The starting design is a 92-residue minibinder directed at the transcription antitermination protein NusB from an unclassified Mycoplasma. It lies against a largely helical face of the target, using its first and third helices. All structures and effects described here are computational predictions, assessed at the binding interface rather than measured.

Target sequence: MEVEIFNNKNKKTRRELRIEVISVLYKYELLGEKINLEEVKEEFNLNNEQLKTLKRIENSYVFSKNIFNRLLNENWSWNRIDPLIRAILINAASEFKLIQPKIVFNEAIEITKMYYPLEEGEQNRDKKNLVNGILENFYKAILLIENKAKNEQN

Starting design: GPAPPFATLDQIAALQAIPVADITEEQVQEIKRLLLKLKALIKTTPLGPAMRNFFQLLYKSHMKKLKKLARKVRARDGEPPNEGEFAELDED

Predicted starting complex, target first:
């Protein structure tokens, strides 16, 4: 306990660690490339839990992207969403099975606010409301898919 | 428009997306120039600690990617490695 407590004085917060994962995702969204974990290990100094998170995201990326695409209206597509917003959404999608939804929403919204602060008269550029709306519908879709799978098992 | 560090990252990523077979030496040197610009922007832009760390991680990742790219381009072109070519990128 004392060693762990002493190390906590210099320890990054959970939000800081989440933002580092989002930076990796943002890189690959910018490049239009799939996550490459060997490349990540060389180019980023991440801890093992962050690498496990990226492995989980790699495995679920296509599934999550397909749901997000279906949630967008017919005039939008995944590729038209800002790369940083896509990174925030993909990370949040991976967290719903592991972290309470209220926390997942709060973290995604607060991180969006850090990068897209709302200026006066720019309500149509309110990225935090966009992220919240998309994630709410994603979460409802996940619950619906899980309900359907459970009913088919019976 | 995106804030200056985001705009510079967009430019770097666009160039780094070019396949090794197609990228020119001039484009490799442009990535270096943009990374030096990004390094300077991270220092001079008023950023909170989390945003500064975010950009620093992306800077380091793209710098390492550039070094690997440059080795591949030199090998493609039959040129010897140039170990000092990117020394400026490693300075604090």
């Amino acid at each position: 306990m004392e060693v762990e407590i002493f190390n906590n004085k210099n320890k990054k917060t959970r939000r800081e660690l989440r933002i580092e994962v989002i930076s990796v995702l943002y890189k690959y969204e910018l490049l239009g490339e799939k996550i490459n974990l060997e490349e990540v290990k060389e180019e980023f100094n991440l801890n093992n839990e962050q690498l496990k998170t990226l492995k989980r995201i790699e495995n679920s990326y296509v599934f999550s992207k397909n749901i997000f695409n279906r949630l967008l209206n017919e005039n939008w597509s995944w590729n038209r969403i800002d790369p940083l917003i896509r990174a925030i959404l993909i990370n949040a999608a991976s967290e719903f099975k592991l972290i309470q939804p209220k926390i997942v929403f709060n973290e995604a919204i607060e991180i969006t606010k850090m990068y897209y602060p709302l200026e006066e008269g720019e309500q149509n550029r309110d990225k935090k409301n966009l992220v919240n709306g998309i994630l709410e519908n994603f979460y409802k879709a996940i619950l619906l898919i899980e309900n359907k799978a459970k009913n088919e098992q019976n | 428009g995106p804030a200056p560090p985001f705009a510079t990252l967009d430019q770097i990523a666009a160039l780094q997306a070019i396949p090794v077979a197609d990228i020119t030496e001039e484009q490799v040197q442009e990535i270096k120039r943009l990374l030096l610009k990004l390094k300077a922007l991270i220092k001079t832009t008023p950023l909170g600690p989390a945003m500064r760390n975010f950009f620093q991680l992306l800077y380091k990742s793209h710098m390492k990617k550039l070094k690997k790219l440059a080795r591949k381009v030199r090998a493609r072109d039959g040129e010897p490695p140039n170990e000092g070519e990117f020394a400026e990128l490693d300075e604090d």

From helix 1, the binder's Phe6 rests against the target's Tyr26, Leu84 and Tyr115. Along helix 3, Phe54 shares those partners, Leu57 and Leu58 continue the nonpolar surface, and Lys64, Lys65 and Lys68 face target glutamates. Every substitution below is made in the binder, and each variant is built on and compared with the best design so far.

## Variant 1: positions 54 and 64

Changing Phe54 to Asp and Lys64 to Phe is expected to reduce affinity greatly, and no reliable complex emerges. Phe54 lay among the target's Ile19, Ile22, Ser23, Tyr26, Leu84 and Tyr115, where burying a carboxylate would probably be costly. Lys64, which hydrogen-bonded to the backbone of target Glu42, may also be missed.

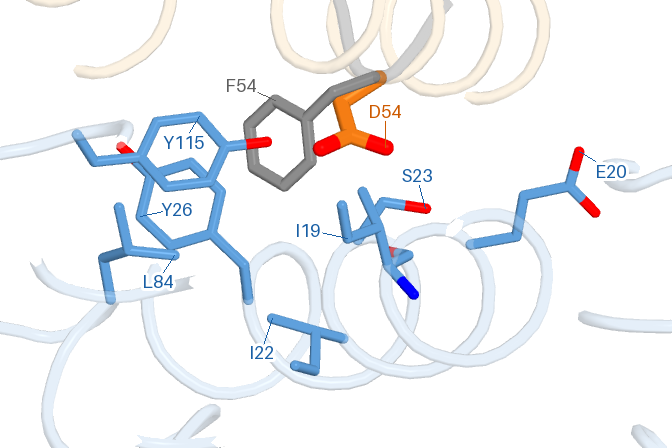
Phe54 to Asp, overlaid on the earlier pose near target Ile19, Tyr26 and Tyr115, with the old side chain gray, the new one orange and target residues blue. Dashes in these pictures mark polar contacts in a single prediction; the discussion ignores those that don't recur across predictions.

## Variant 2: positions 6, 9, 54 and 58

With Phe6 to Gln, Leu9 to Met, Phe54 to Tyr and Leu58 to Tyr, the design ranks far lower. Its placement is uncertain. All four original residues touched target Tyr26, Leu9 only lightly, so added polarity and bulk may disrupt this cluster.

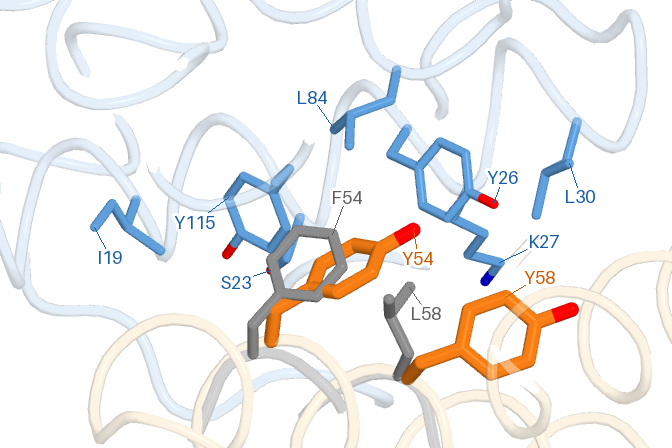
Phe54 to Tyr and Leu58 to Tyr, overlaid on the earlier pose near target Ser23, Tyr26 and Lys27.

## Variant 3: positions 50 and 54

Ala50 to Leu together with Phe54 to Met is expected to enhance affinity, and both are carried forward. Alanine only grazed the target's Ile19 and Met114, whereas leucine settles against both and reaches Glu16. Methionine keeps Tyr26 and Tyr115 but covers less of the target than the ring did. Elsewhere, binder Leu9 meets target Tyr26 and Leu30 more fully, while binder Asn53 loses its hydrogen bond to target Glu20.

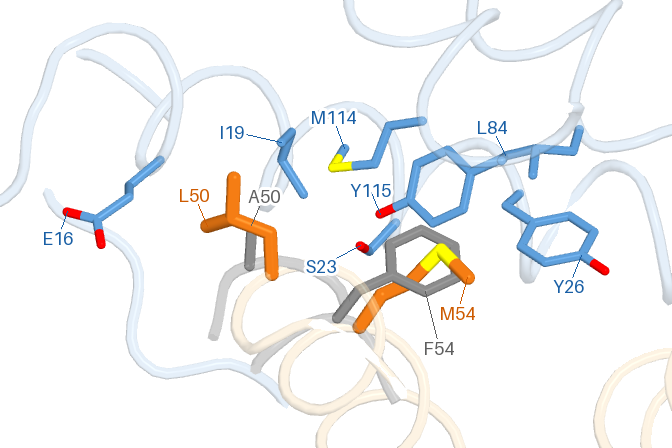
Ala50 to Leu and Phe54 to Met, with target Glu16, Ile19, Tyr26, Met114 and Tyr115.

## Variant 4: positions 38 and 57

Leu38 to Phe with Leu57 to Pro gives what is expected to be a much weaker binder. No dependable pose is found. Leu38, in helix 2, had no consistent target contact, and Leu57 skimmed target Glu20, Ser23 and Phe44. Proline lacks a backbone amide hydrogen and could distort the middle of helix 3.

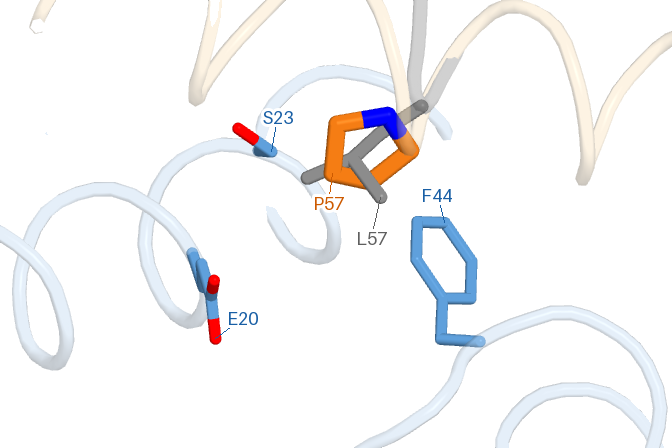
Leu57 to Pro, with target Glu20, Ser23 and Phe44.

## Variant 5: positions 9, 16, 51 and 68

The combination of Leu9 to Val, Gln16 to Phe, Met51 to Leu and Lys68 to Gly ranks far lower. The binder cannot be placed with confidence. Valine shortens a side chain that reached target Tyr26 and Leu30, and glycine removes salt bridges to target Glu42 and Glu43, but no single cause can be assigned.

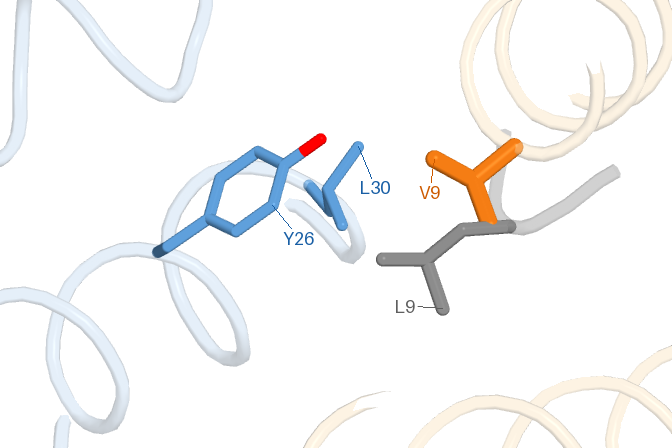
Leu9 to Val, with target Tyr26 and Leu30.

## Variant 6: positions 50 and 64

Leu50 to Asp and Lys64 to Ala are together expected to reduce affinity. Aspartate still touches target Ile19 and Met114, but brings a negative charge close to Glu16, suggesting repulsion. Alanine stays against target Glu43 while giving up the hydrogen bond to the Glu42 backbone.

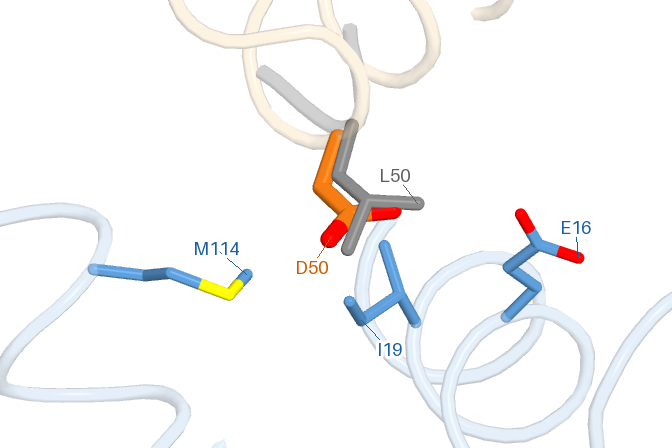
Leu50 to Asp, with target Glu16, Ile19 and Met114.

## Variant 7: position 2

Pro2 to Met ranks higher and is retained. Proline made no lasting contact, whereas methionine reaches target Tyr116. The long, flexible side chain probably extends the nonpolar interface at the start of helix 1.

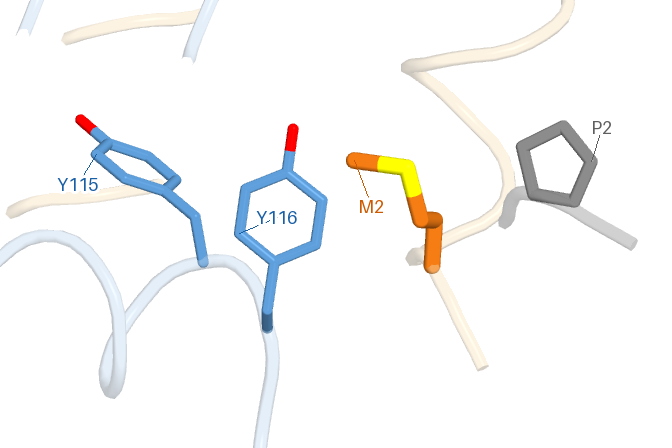
Pro2 to Met, with target Tyr115 and Tyr116.

## Variant 8: positions 51, 61, 64 and 65

A large loss of affinity is expected from Met51 to Phe, Ser61 to Lys, Lys64 to Arg and Lys65 to Trp. The complex is poorly defined. Ser61 hydrogen-bonded to target Lys27 and Glu43, and a lysine there could crowd the site and repel Lys27. Tryptophan cannot keep Lys65's salt bridge to target Glu33, and phenylalanine may fit poorly where Met51 met target Tyr115.

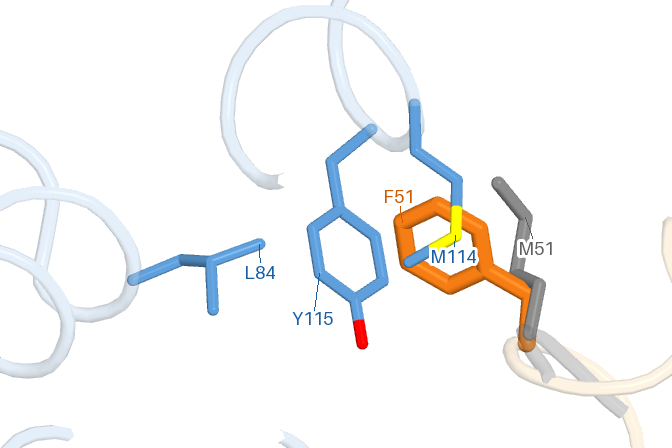
Met51 to Phe, overlaid on the earlier pose near target Leu84, Met114 and Tyr115.

## Variant 9: positions 50 and 64

Leu50 to Val paired with Lys64 to His ranks lower. Valine keeps target Ile19 and Met114 and adds Tyr115, but no longer reaches Glu16. Histidine, like lysine, lies against target Glu43. Valine's shorter reach and lower helix propensity may contribute, as may histidine's smaller positive charge.

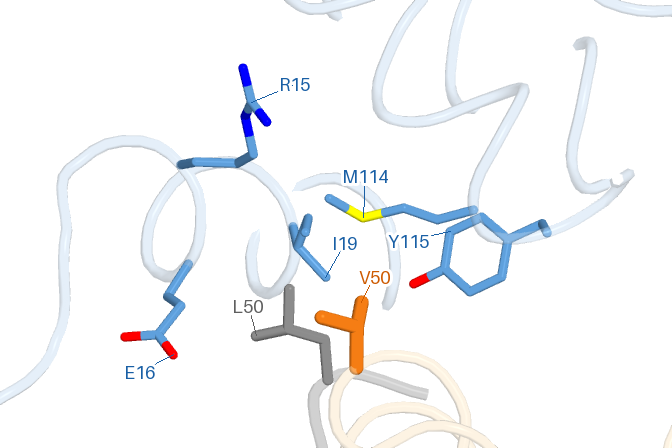
Leu50 to Val, with target Glu16, Ile19, Met114 and Tyr115.

## Variant 10: position 57

Leu57 to Asn alone is expected to make a much weaker binder. Leucine sat against target Glu20 and Phe44, which asparagine merely brushes. The site appears to need a nonpolar side chain that covers the Phe44 ring and the aliphatic part of Glu20.

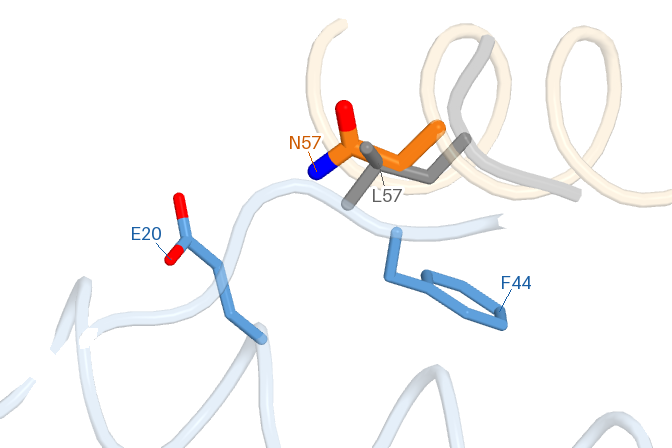
Leu57 to Asn, with target Glu20 and Phe44.

## Variant 11: positions 16 and 65

The design ranks far lower with Gln16 to Trp and Lys65 to His. Tryptophan makes fuller contact with target Leu31 than glutamine did. Histidine, however, loses lysine's contact with Leu31 and its salt bridge to Glu33, and only grazes Glu39. Binder Leu9 and His62 also lose target Leu30 and Leu31, respectively, so the losses plausibly outweigh the gain.

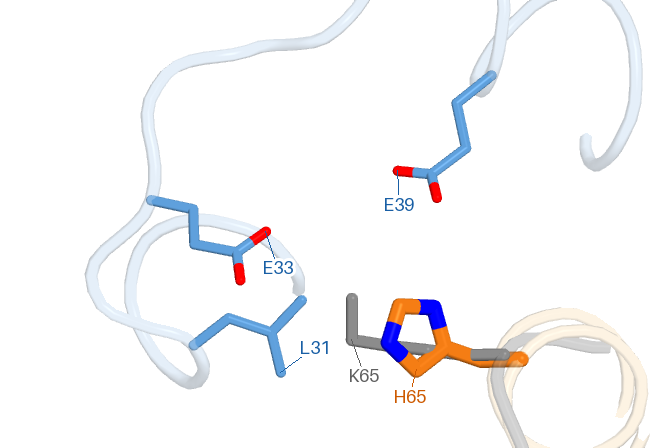
Lys65 to His, with target Leu31, Glu33 and Glu39.

## Variant 12: positions 6, 13, 64 and 65

Phe6 to Asn, Ala13 to Gln, Lys64 to Ser and Lys65 to Leu are expected to reduce affinity sharply. The binder shifts, and Asn6, Gln13 and Ser64 hydrogen-bond to the target's Tyr115 backbone, Tyr26 and Glu43, respectively. Leu65 meets target Leu30 and Leu31. These gains apparently cannot offset losing the Phe6 ring, the salt bridge to target Glu33 and the contacts of binder Met2 and Leu9.

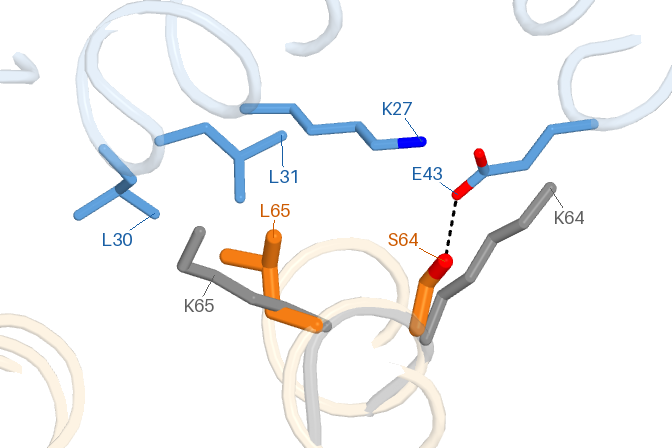
Lys64 to Ser and Lys65 to Leu near target Leu30, Leu31 and Glu43, with the old binder overlaid on the new pose.

## Variant 13: position 54

Met54 to Phe ranks about the same and is not kept. The ring regains target Ile19, Ile22 and Leu84, and binder Asn53 again bonds to target Glu20, but binder Leu9 loses target Tyr26 and Leu30. This apparent even trade suggests that Leu50 supplied the gain in variant 3.

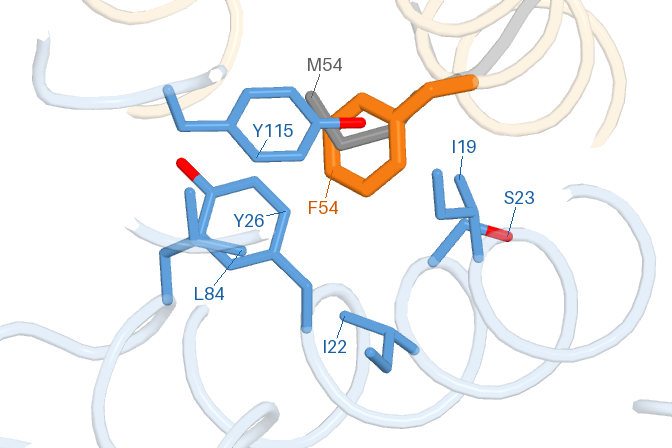
Met54 to Phe, with target Ile19, Ile22, Tyr26, Leu84 and Tyr115.

## Variant 14: positions 51 and 54

Met51 to Pro with Met54 to Phe is expected to yield a stronger binder, and both are adopted. Proline keeps methionine's contact with target Tyr115 and adds Met114, while phenylalanine again reaches Ile19 and Leu84. Binder Leu50 gains target Arg15, and binder Met2 moves from target Tyr116 to Tyr115. Since Phe54 alone made little difference, proline probably supplies the benefit, at least alongside Phe54. Near the start of a helix, its rigid ring is more easily accommodated than in the middle.

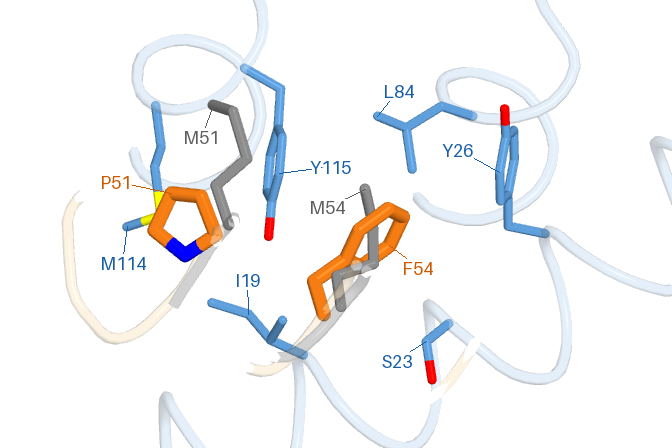
Met51 to Pro and Met54 to Phe, with target Ile19, Tyr26, Leu84, Met114 and Tyr115.

## Variant 15: positions 8, 16, 63 and 64

Thr8 to Val, Gln16 to Phe, Met63 to Lys and Lys64 to Ala together rank higher, and all are carried forward. Positions 8 and 63 make no persistent target contact before or after. Phe16 rests against target Leu31, which glutamine hardly reached, while Ala64 keeps target Glu43 but forgoes the Glu42 backbone bond. Binder Lys65 switches its salt bridge from target Glu39 to Glu33. Phe16 and Ala64 each appeared in a lower-ranked variant, so credit belongs to the set.

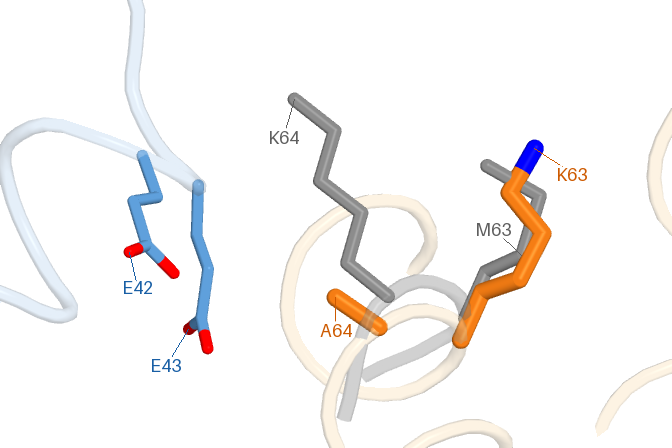
Lys64 to Ala and Met63 to Lys, with target Glu42 and Glu43.

## Variant 16: positions 53 and 58

Asn53 to Thr with Leu58 to Phe is expected to reduce affinity greatly. The prediction settles on no trustworthy arrangement. Threonine may be too short to keep the hydrogen bond to target Glu20, and a ring may be too bulky where leucine met target Tyr26 and Lys27.

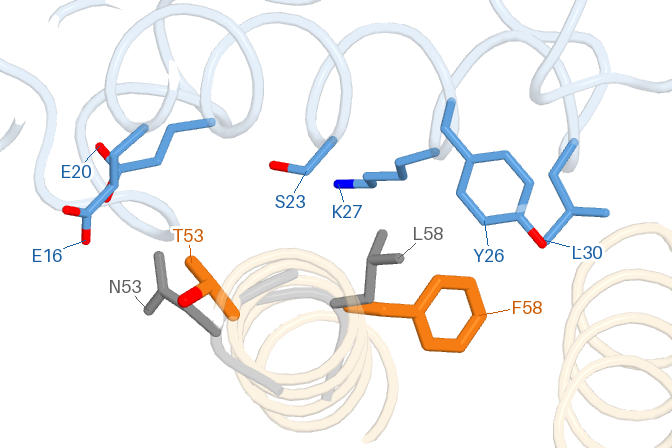
Asn53 to Thr and Leu58 to Phe, overlaid on the earlier pose near target Glu20, Tyr26 and Lys27.

## What the target asks of a binder

Variant 15 is the best overall, ranking far higher than the start, with a confidently predicted interface.

Final design: GMAPPFAVLDQIAALFAIPVADITEEQVQEIKRLLLKLKALIKTTPLGPLPRNFFQLLYKSHKAKLKKLARKVRARDGEPPNEGEFAELDED

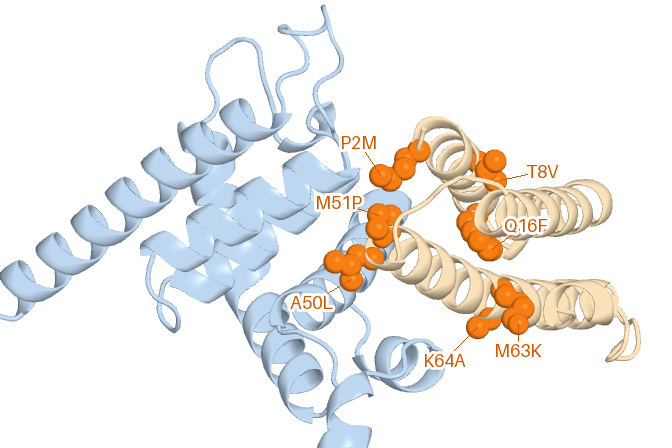
The final complex, with the target pale blue, the binder pale orange and side chains that differ from the start as orange spheres.

The predictions favor a nonpolar core over the target's Ile19, Tyr26, Leu84, Met114 and Tyr115, supplied by binder Phe6, Leu50, Pro51, Leu58 and either Phe or Met at 54. Binder Leu57, against target Glu20 and Phe44, and Met2, near target Tyr115 and Tyr116, are each supported by a single substitution. Binder Ala13 and Phe16 extend the surface to target Leu30 and Leu31.

Around this core, the favored design has binder Asn53 bonding to target Glu20, a small Ser61 between target Lys27 and Glu43, and Lys65 and Lys68 pairing with target glutamates. Position 64 need not be charged.

The predictions argue most directly against shortening Leu57 to a polar residue. With less certainty, because the changes came in groups, they disfavor polar residues at 6 and 54, an acid at 50, aromatic rings at 58, proline in the middle of helix 3, and loss of the lysines at 65 and 68.